Student: Which surface of the target, a thioesterase from Alphaproteobacteria, does this 69-residue minibinder cover?

The target is: MSGADIQPDHQQPDHHQQADLDHFRSLFKSPAFALLGGEVLALDRDAGTSLIAFSPKPEFCNPFGQVQGGFVAAMLDSTSGIAAIAKSGFTCFVPTLEIKTSFIAPVRLGRLIGRGQCLHLGRSIGFLEGSLYDADHRLLARATVTCKPVLMEKALSRQTEA

The starting binder is: KEGLTPKELYEVLHKRAFIAAVRGADSRGDPEKVAKHKAKFNKALQKLRDNGLDGSPYRRAFQMVIAQL

Tutor: Its first and third helices lie across the target's strands, reaching nearby loops and a helix. The surface mixes hydrophobic and charged side chains. All structures and changes in binding here are predicted, not measured.

Student: A colleague thinks editing binder Arg49 to Lys weakens binding. Is that true?

Tutor: No, predicted binding is comparable. Neither side chain at this second-helix position keeps steady contact with the target. The start remains the parent sequence, which changes only when a step improves on it.

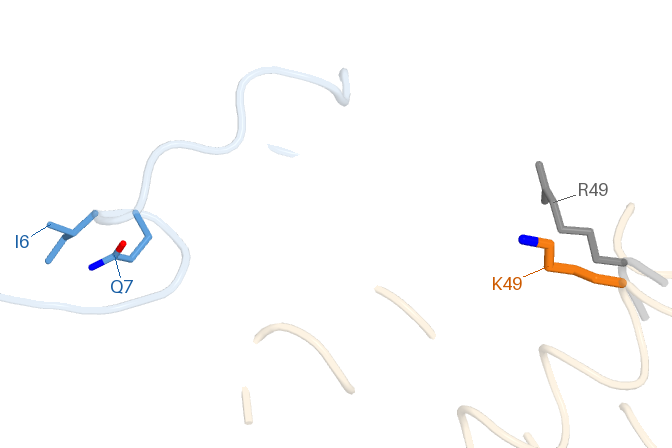
Binder Arg49 to Lys, with the old side chain gray, the new one orange, and target Ile6 and Gln7 blue. These views use one predicted model apiece and draw its polar contacts as dashes; the text counts only contacts that most of the models share.

Student: If the parent sequence acquires Ile19 to Glu, which way does binding move?

Tutor: Downward, the prediction says. Ile19, on the first helix, rests against target Asp136, and the variant has no reliable placement. A glutamate there plausibly repels that aspartate.

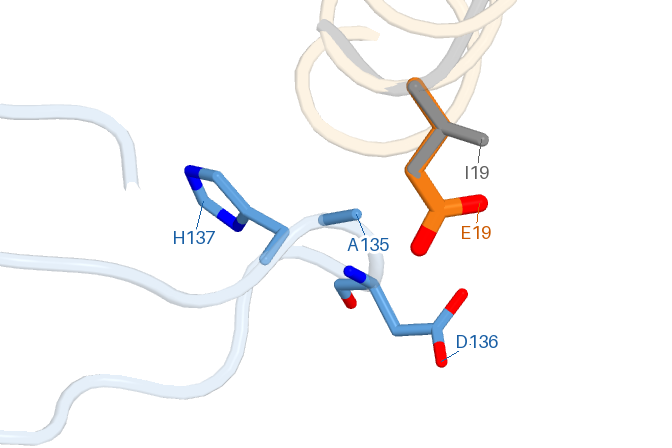
Ile19 to Glu, overlaid on the parent's pose, with target Ala135, Asp136 and His137.

Student: Does Asn42 to Asp together with Arg49 to Lys retain less affinity?

Tutor: Yes, it is predicted to retain less. Neither second-helix residue steadily touches the target in the parent, and the variant's placement is uncertain, so contacts don't explain this. Since Lys49 alone is tolerated, suspicion falls on Asp42 or the combination.

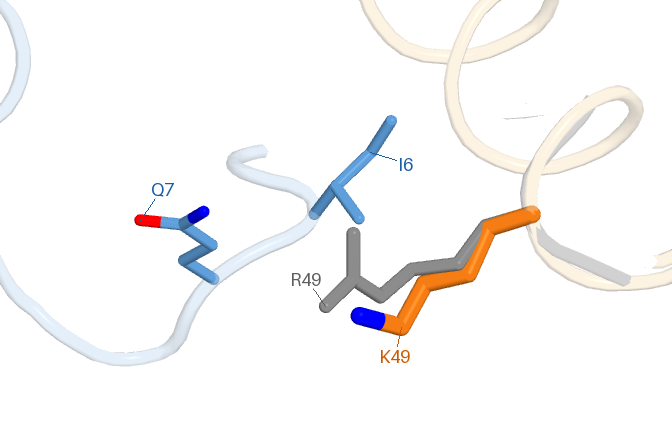
Arg49 to Lys, overlaid on the parent's pose, with target Ile6 and Gln7.

Student: Does Met64 to Leu bind more poorly, as my colleague suspects?

Tutor: No, modelled binding is similar. Met64, on the third helix, touches target Pro13, Gln17, Gln18 and Leu21. Leucine keeps only Pro13, suggesting that methionine's full reach is dispensable here.

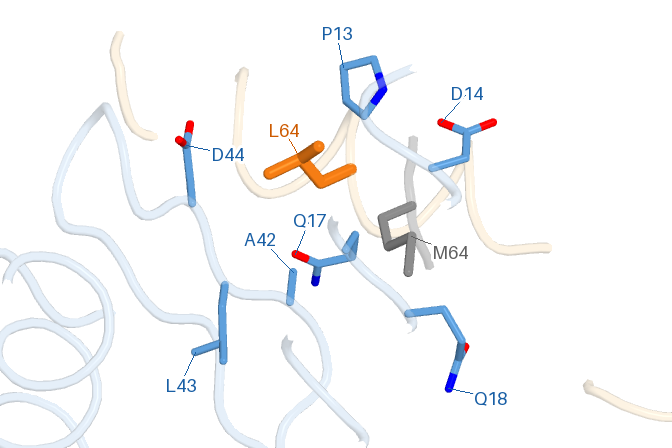
Met64 to Leu, with target Pro13, Gln17 and Gln18.

Student: Where would Arg60 to His take binding?

Tutor: Downward, by prediction. Arg60, on the third helix, forms salt bridges with target Asp14 and Asp44. Histidine is shorter and mostly uncharged, so it may suit that acidic patch less, though the variant cannot be placed confidently.

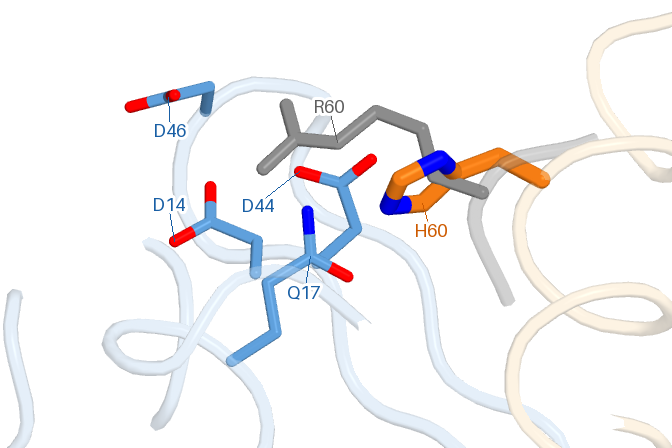
Arg60 to His, with target Asp14, Asp44 and Asp46.

Student: Is less affinity left after Phe18 to Leu with Lys38 to Tyr?

Tutor: Yes, computed affinity falls. Phe18, on the first helix, nestles against target Ile113, Tyr133 and His137, while Lys38, on the second, has no lasting contact. Losing the ring is a plausible cause, but the edits come together and the new arrangement is uncertain.

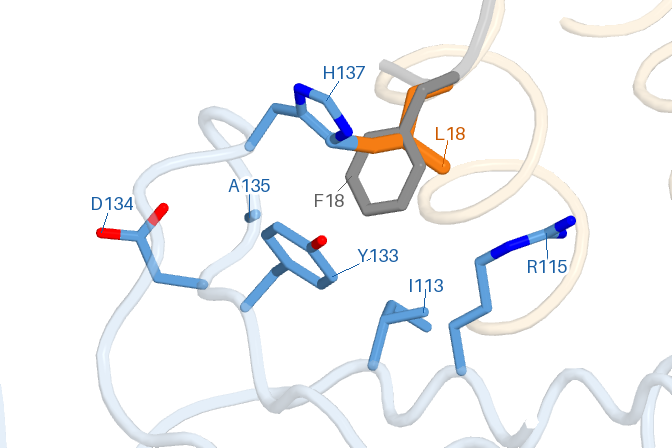
Phe18 to Leu, with target Ile113, Tyr133 and His137.

Student: My colleague expects poorer binding from Phe18 to Thr. Do you agree?

Tutor: Yes, the prediction supports your colleague. No dependable bound arrangement emerges. Small, polar threonine probably cannot cover target Ile113, Tyr133 and His137 as an aromatic ring does.

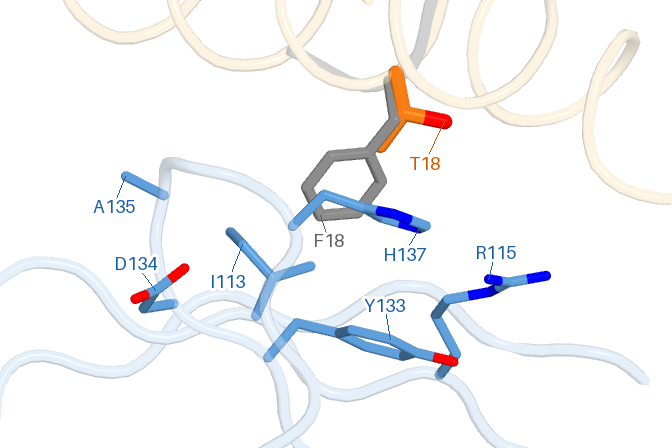
Phe18 to Thr, overlaid on the parent's pose, with target Ile113, Tyr133 and His137.

Student: Suppose the parent sequence acquires Ala61 to Leu. Which way does binding go?

Tutor: Upward, by a large predicted margin. Ala61, on the third helix, only grazes target Ala42, whereas leucine reaches Ala42, Thr49, Ser50 and Leu51. It probably fills spare room over the strands with hydrophobic bulk. The binder also shifts: its Met64 gains a backbone hydrogen bond to target Gln17 and contact with Asp44, while its Lys15 leaves target His137. This becomes the parent sequence.

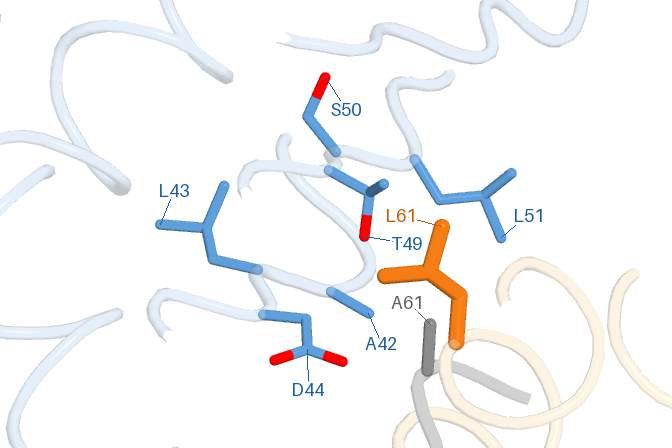
Ala61 to Leu, with target Ala42, Thr49, Ser50 and Leu51.

Student: Does Met64 to Gln retain less affinity than that parent?

Tutor: Yes, less is predicted. Glutamine still touches target Gln17 and Ala42, and hydrogen bonds to Gln17 and the Leu43 backbone, but loses methionine's contact with Asp44. Perhaps those bonds don't repay the cost of taking its amide out of water.

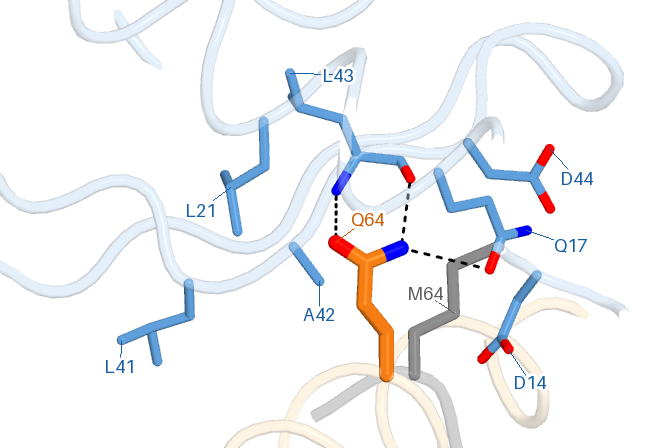
Met64 to Gln, with target Gln17, Ala42, Leu43 and Asp44.

Student: Is my colleague justified in thinking Ala25 to Glu weakens binding?

Tutor: Yes, predicted binding is far weaker. Ala25, on the first helix, just brushes target Leu41. Glutamate lies against Leu41 but brings its charge near target Glu39, which loses its salt bridge with binder Arg28. Repulsion probably outweighs the contacts that binder Lys15 and Phe18 gain with target His137 and Tyr133, respectively.

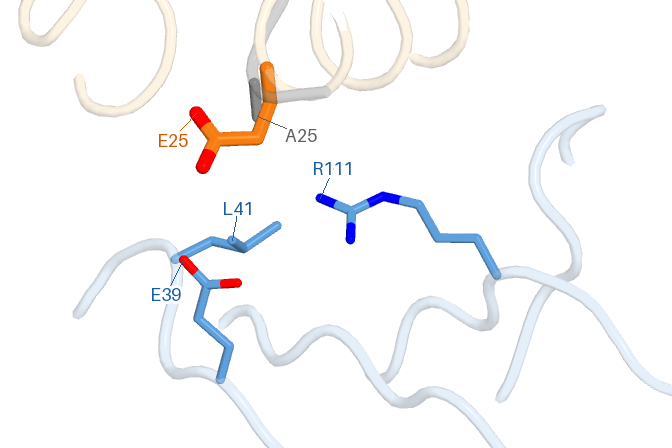
Ala25 to Glu, with target Glu39, Leu41 and Arg111.

Student: How would binding move with Phe18 to Ile plus Val65 to Met?

Tutor: Sharply downward, in the prediction. In the parent, Phe18 meets target Ile113, Ala135 and His137, and Val65, on the third helix, meets target Leu41. The variant has no trustworthy placement. Ring loss, crowding by the longer methionine, or both could be responsible.

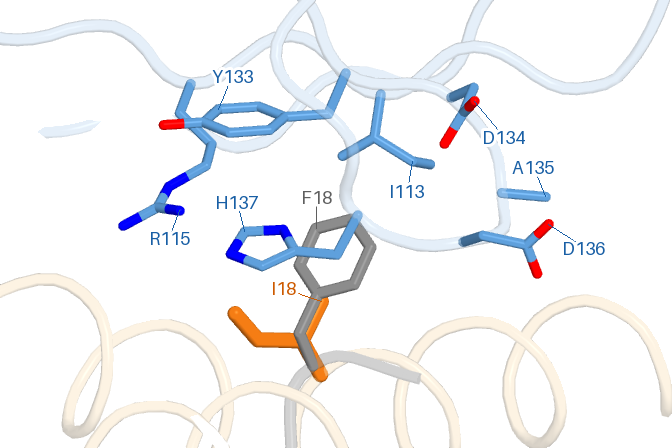
Phe18 to Ile, with target Ile113, Ala135 and His137.

Student: Does Tyr58 to Asp leave less affinity?

Tutor: No, it is predicted to hold more. Tyr58, on the third helix, leans on target Arg115, while aspartate forms a salt bridge with it, the likely source of the gain. Binder Phe18 also regains target Tyr133, and binder Met64 loses its backbone hydrogen bond to target Gln17. Asp58 joins the parent sequence.

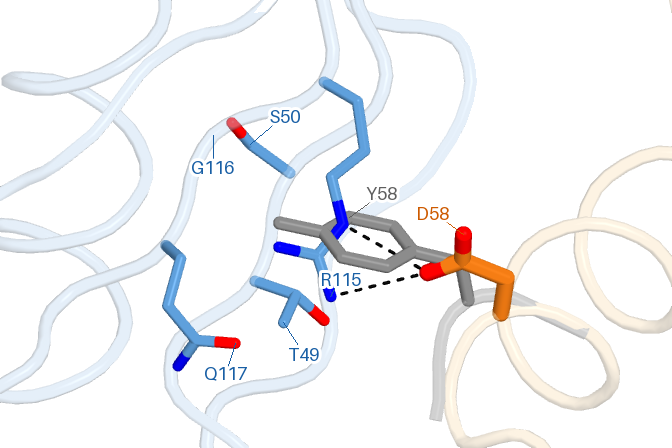
Tyr58 to Asp, with target Thr49 and Arg115.

Student: My colleague says Arg60 to Asn binds more poorly. What is your view?

Tutor: Computed binding is comparable. A hydrogen bond to target Asp44 replaces the salt bridge, so positive charge seems unnecessary in this parent. Histidine's poorer showing may reflect its shape or the earlier parent, where Arg60 also reaches target Asp14. Arg60 stays.

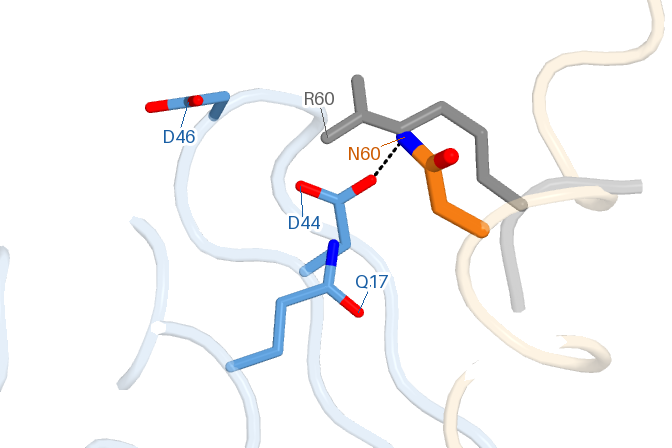
Arg60 to Asn, with target Gln17, Asp44 and Asp46.

Student: If the step is Phe18 to Tyr, where does binding go?

Tutor: Probably nowhere; the prediction stays flat. Tyrosine keeps target Ile113 and His137, loses Tyr133, and hydrogen bonds to the Asp134 backbone. This supports a preference for an aromatic ring, with no net benefit from the hydroxyl. Phe18 stays.

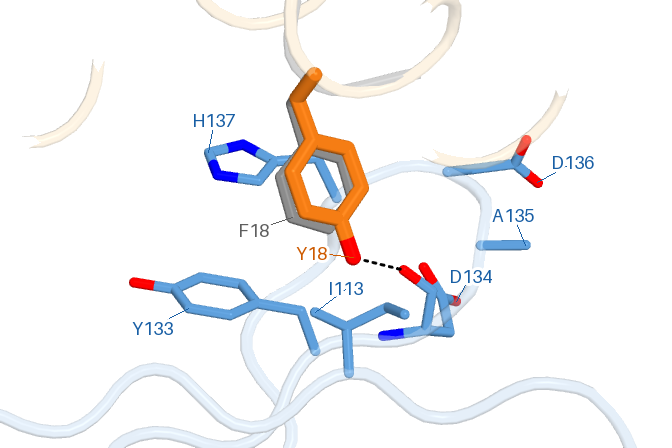
Phe18 to Tyr, with target Ile113, Tyr133, Asp134 and His137.

Student: Does Asp26 to Asn retain less affinity?

Tutor: Yes, modelled affinity drops. Asp26, on the first helix, forms a salt bridge with target Arg111. Asparagine still touches and hydrogen bonds to it, so the missing charge probably matters. Elsewhere, binder Val22 gains target Ala135, binder Pro57 gains target Ala47, and binder Met64 trades target Asp44 for Leu21, without making up the loss.

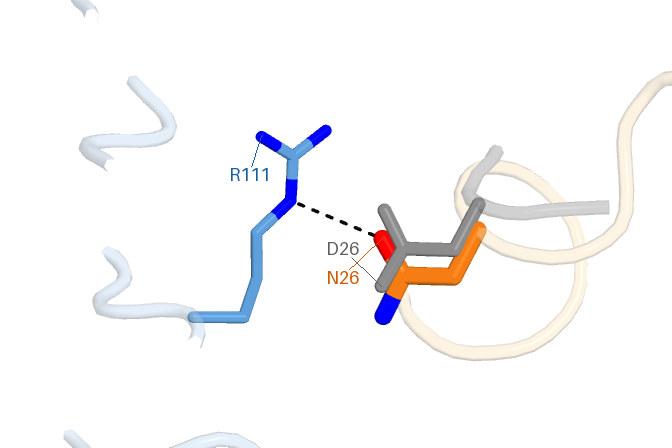
Asp26 to Asn, with target Arg111.

Student: Would Met64 to His weaken binding, as my colleague believes?

Tutor: No, expected binding is about the same. Histidine keeps target Gln17 and Ala42 and exchanges Asp44 for Leu21. Since it is polar too, polarity alone cannot explain glutamine's result here. Met64 stays.

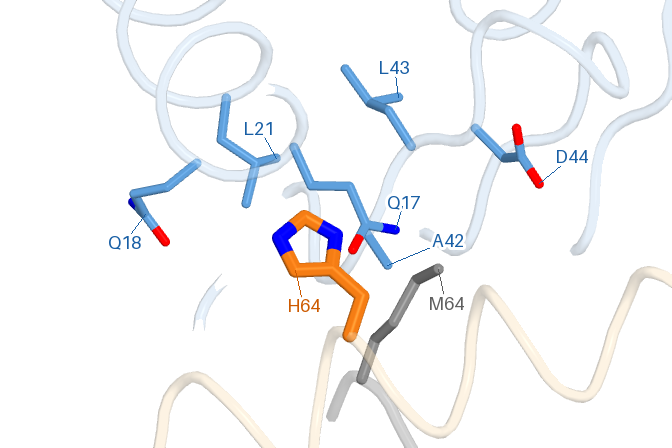
Met64 to His, with target Gln17, Leu21, Ala42 and Asp44.

Student: In which direction would Asp58 to Pro move binding?

Tutor: Downward, according to the prediction. The salt bridge with target Arg115 disappears, and proline makes no lasting contact in its place. That fits the idea that charge pairing is valuable here.

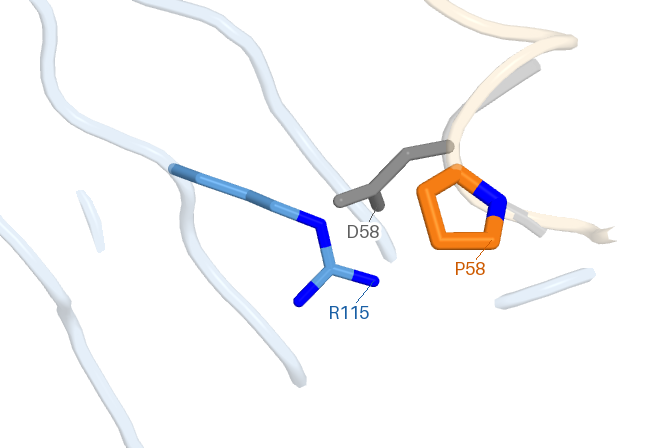
Asp58 to Pro, with target Arg115.

Student: Does Lys1 to Leu with Ala25 to Val retain less affinity?

Tutor: No, predicted affinity rises. Binder position 1, in a loop, has no steady contact either way, while Val25 settles against target Leu41, which alanine hardly reaches. Binder Val22 gains target Arg111 and Ala135, and binder Arg28 is no longer near the like charge of Arg111. Binder Met64 trades target Asp44 for Leu21, and binder Leu61 loses target Ser50. Valine plausibly helps by adding bulk without glutamate's charge, but this step cannot separate the edits. Both are carried forward.

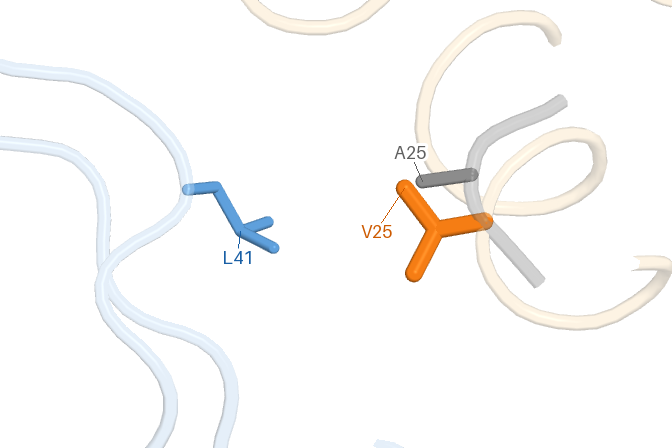
Ala25 to Val, with target Leu41.

Student: Which design comes out best overall?

Tutor: The one combining Lys1 to Leu, Ala25 to Val, Tyr58 to Asp and Ala61 to Leu. It is predicted to bind far better than the start, with a confidently modelled interface.

Its sequence is: LEGLTPKELYEVLHKRAFIAAVRGVDSRGDPEKVAKHKAKFNKALQKLRDNGLDGSPDRRLFQMVIAQL

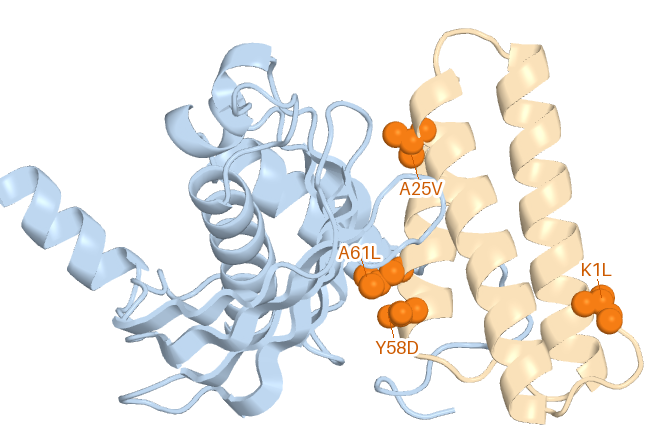
The whole final complex, with the target pale blue, the binder pale orange, and side chains that differ from the start as orange spheres.

Student: What does this target want from a binder?

Tutor: The predictions favor hydrophobic side chains over the strands, above all binder Leu61 against target Ala42 and Thr49. They also favor an aromatic ring at binder position 18, against target Ile113 and His137. In the best design, binder Val25 and Val65 cover target Leu41, and binder Phe62 covers target Leu51.

Around that patch, they favor complementary charges, especially binder Asp26 and Asp58 facing target Arg111 and Arg115. Binder Arg23 and Arg28 pair with target Asp136 and Glu39, though no edit tests them. Binder position 60 accepts Arg or Asn beside target Asp44, and position 64 accepts Met, Leu or His in the parents tried.

On the binder, the predictions discourage glutamate at 19 or 25, near the target's acidic residues, as well as losing the ring at 18 or the negative charge at 26 or 58. Histidine at 60 and glutamine at 64 are also disfavored.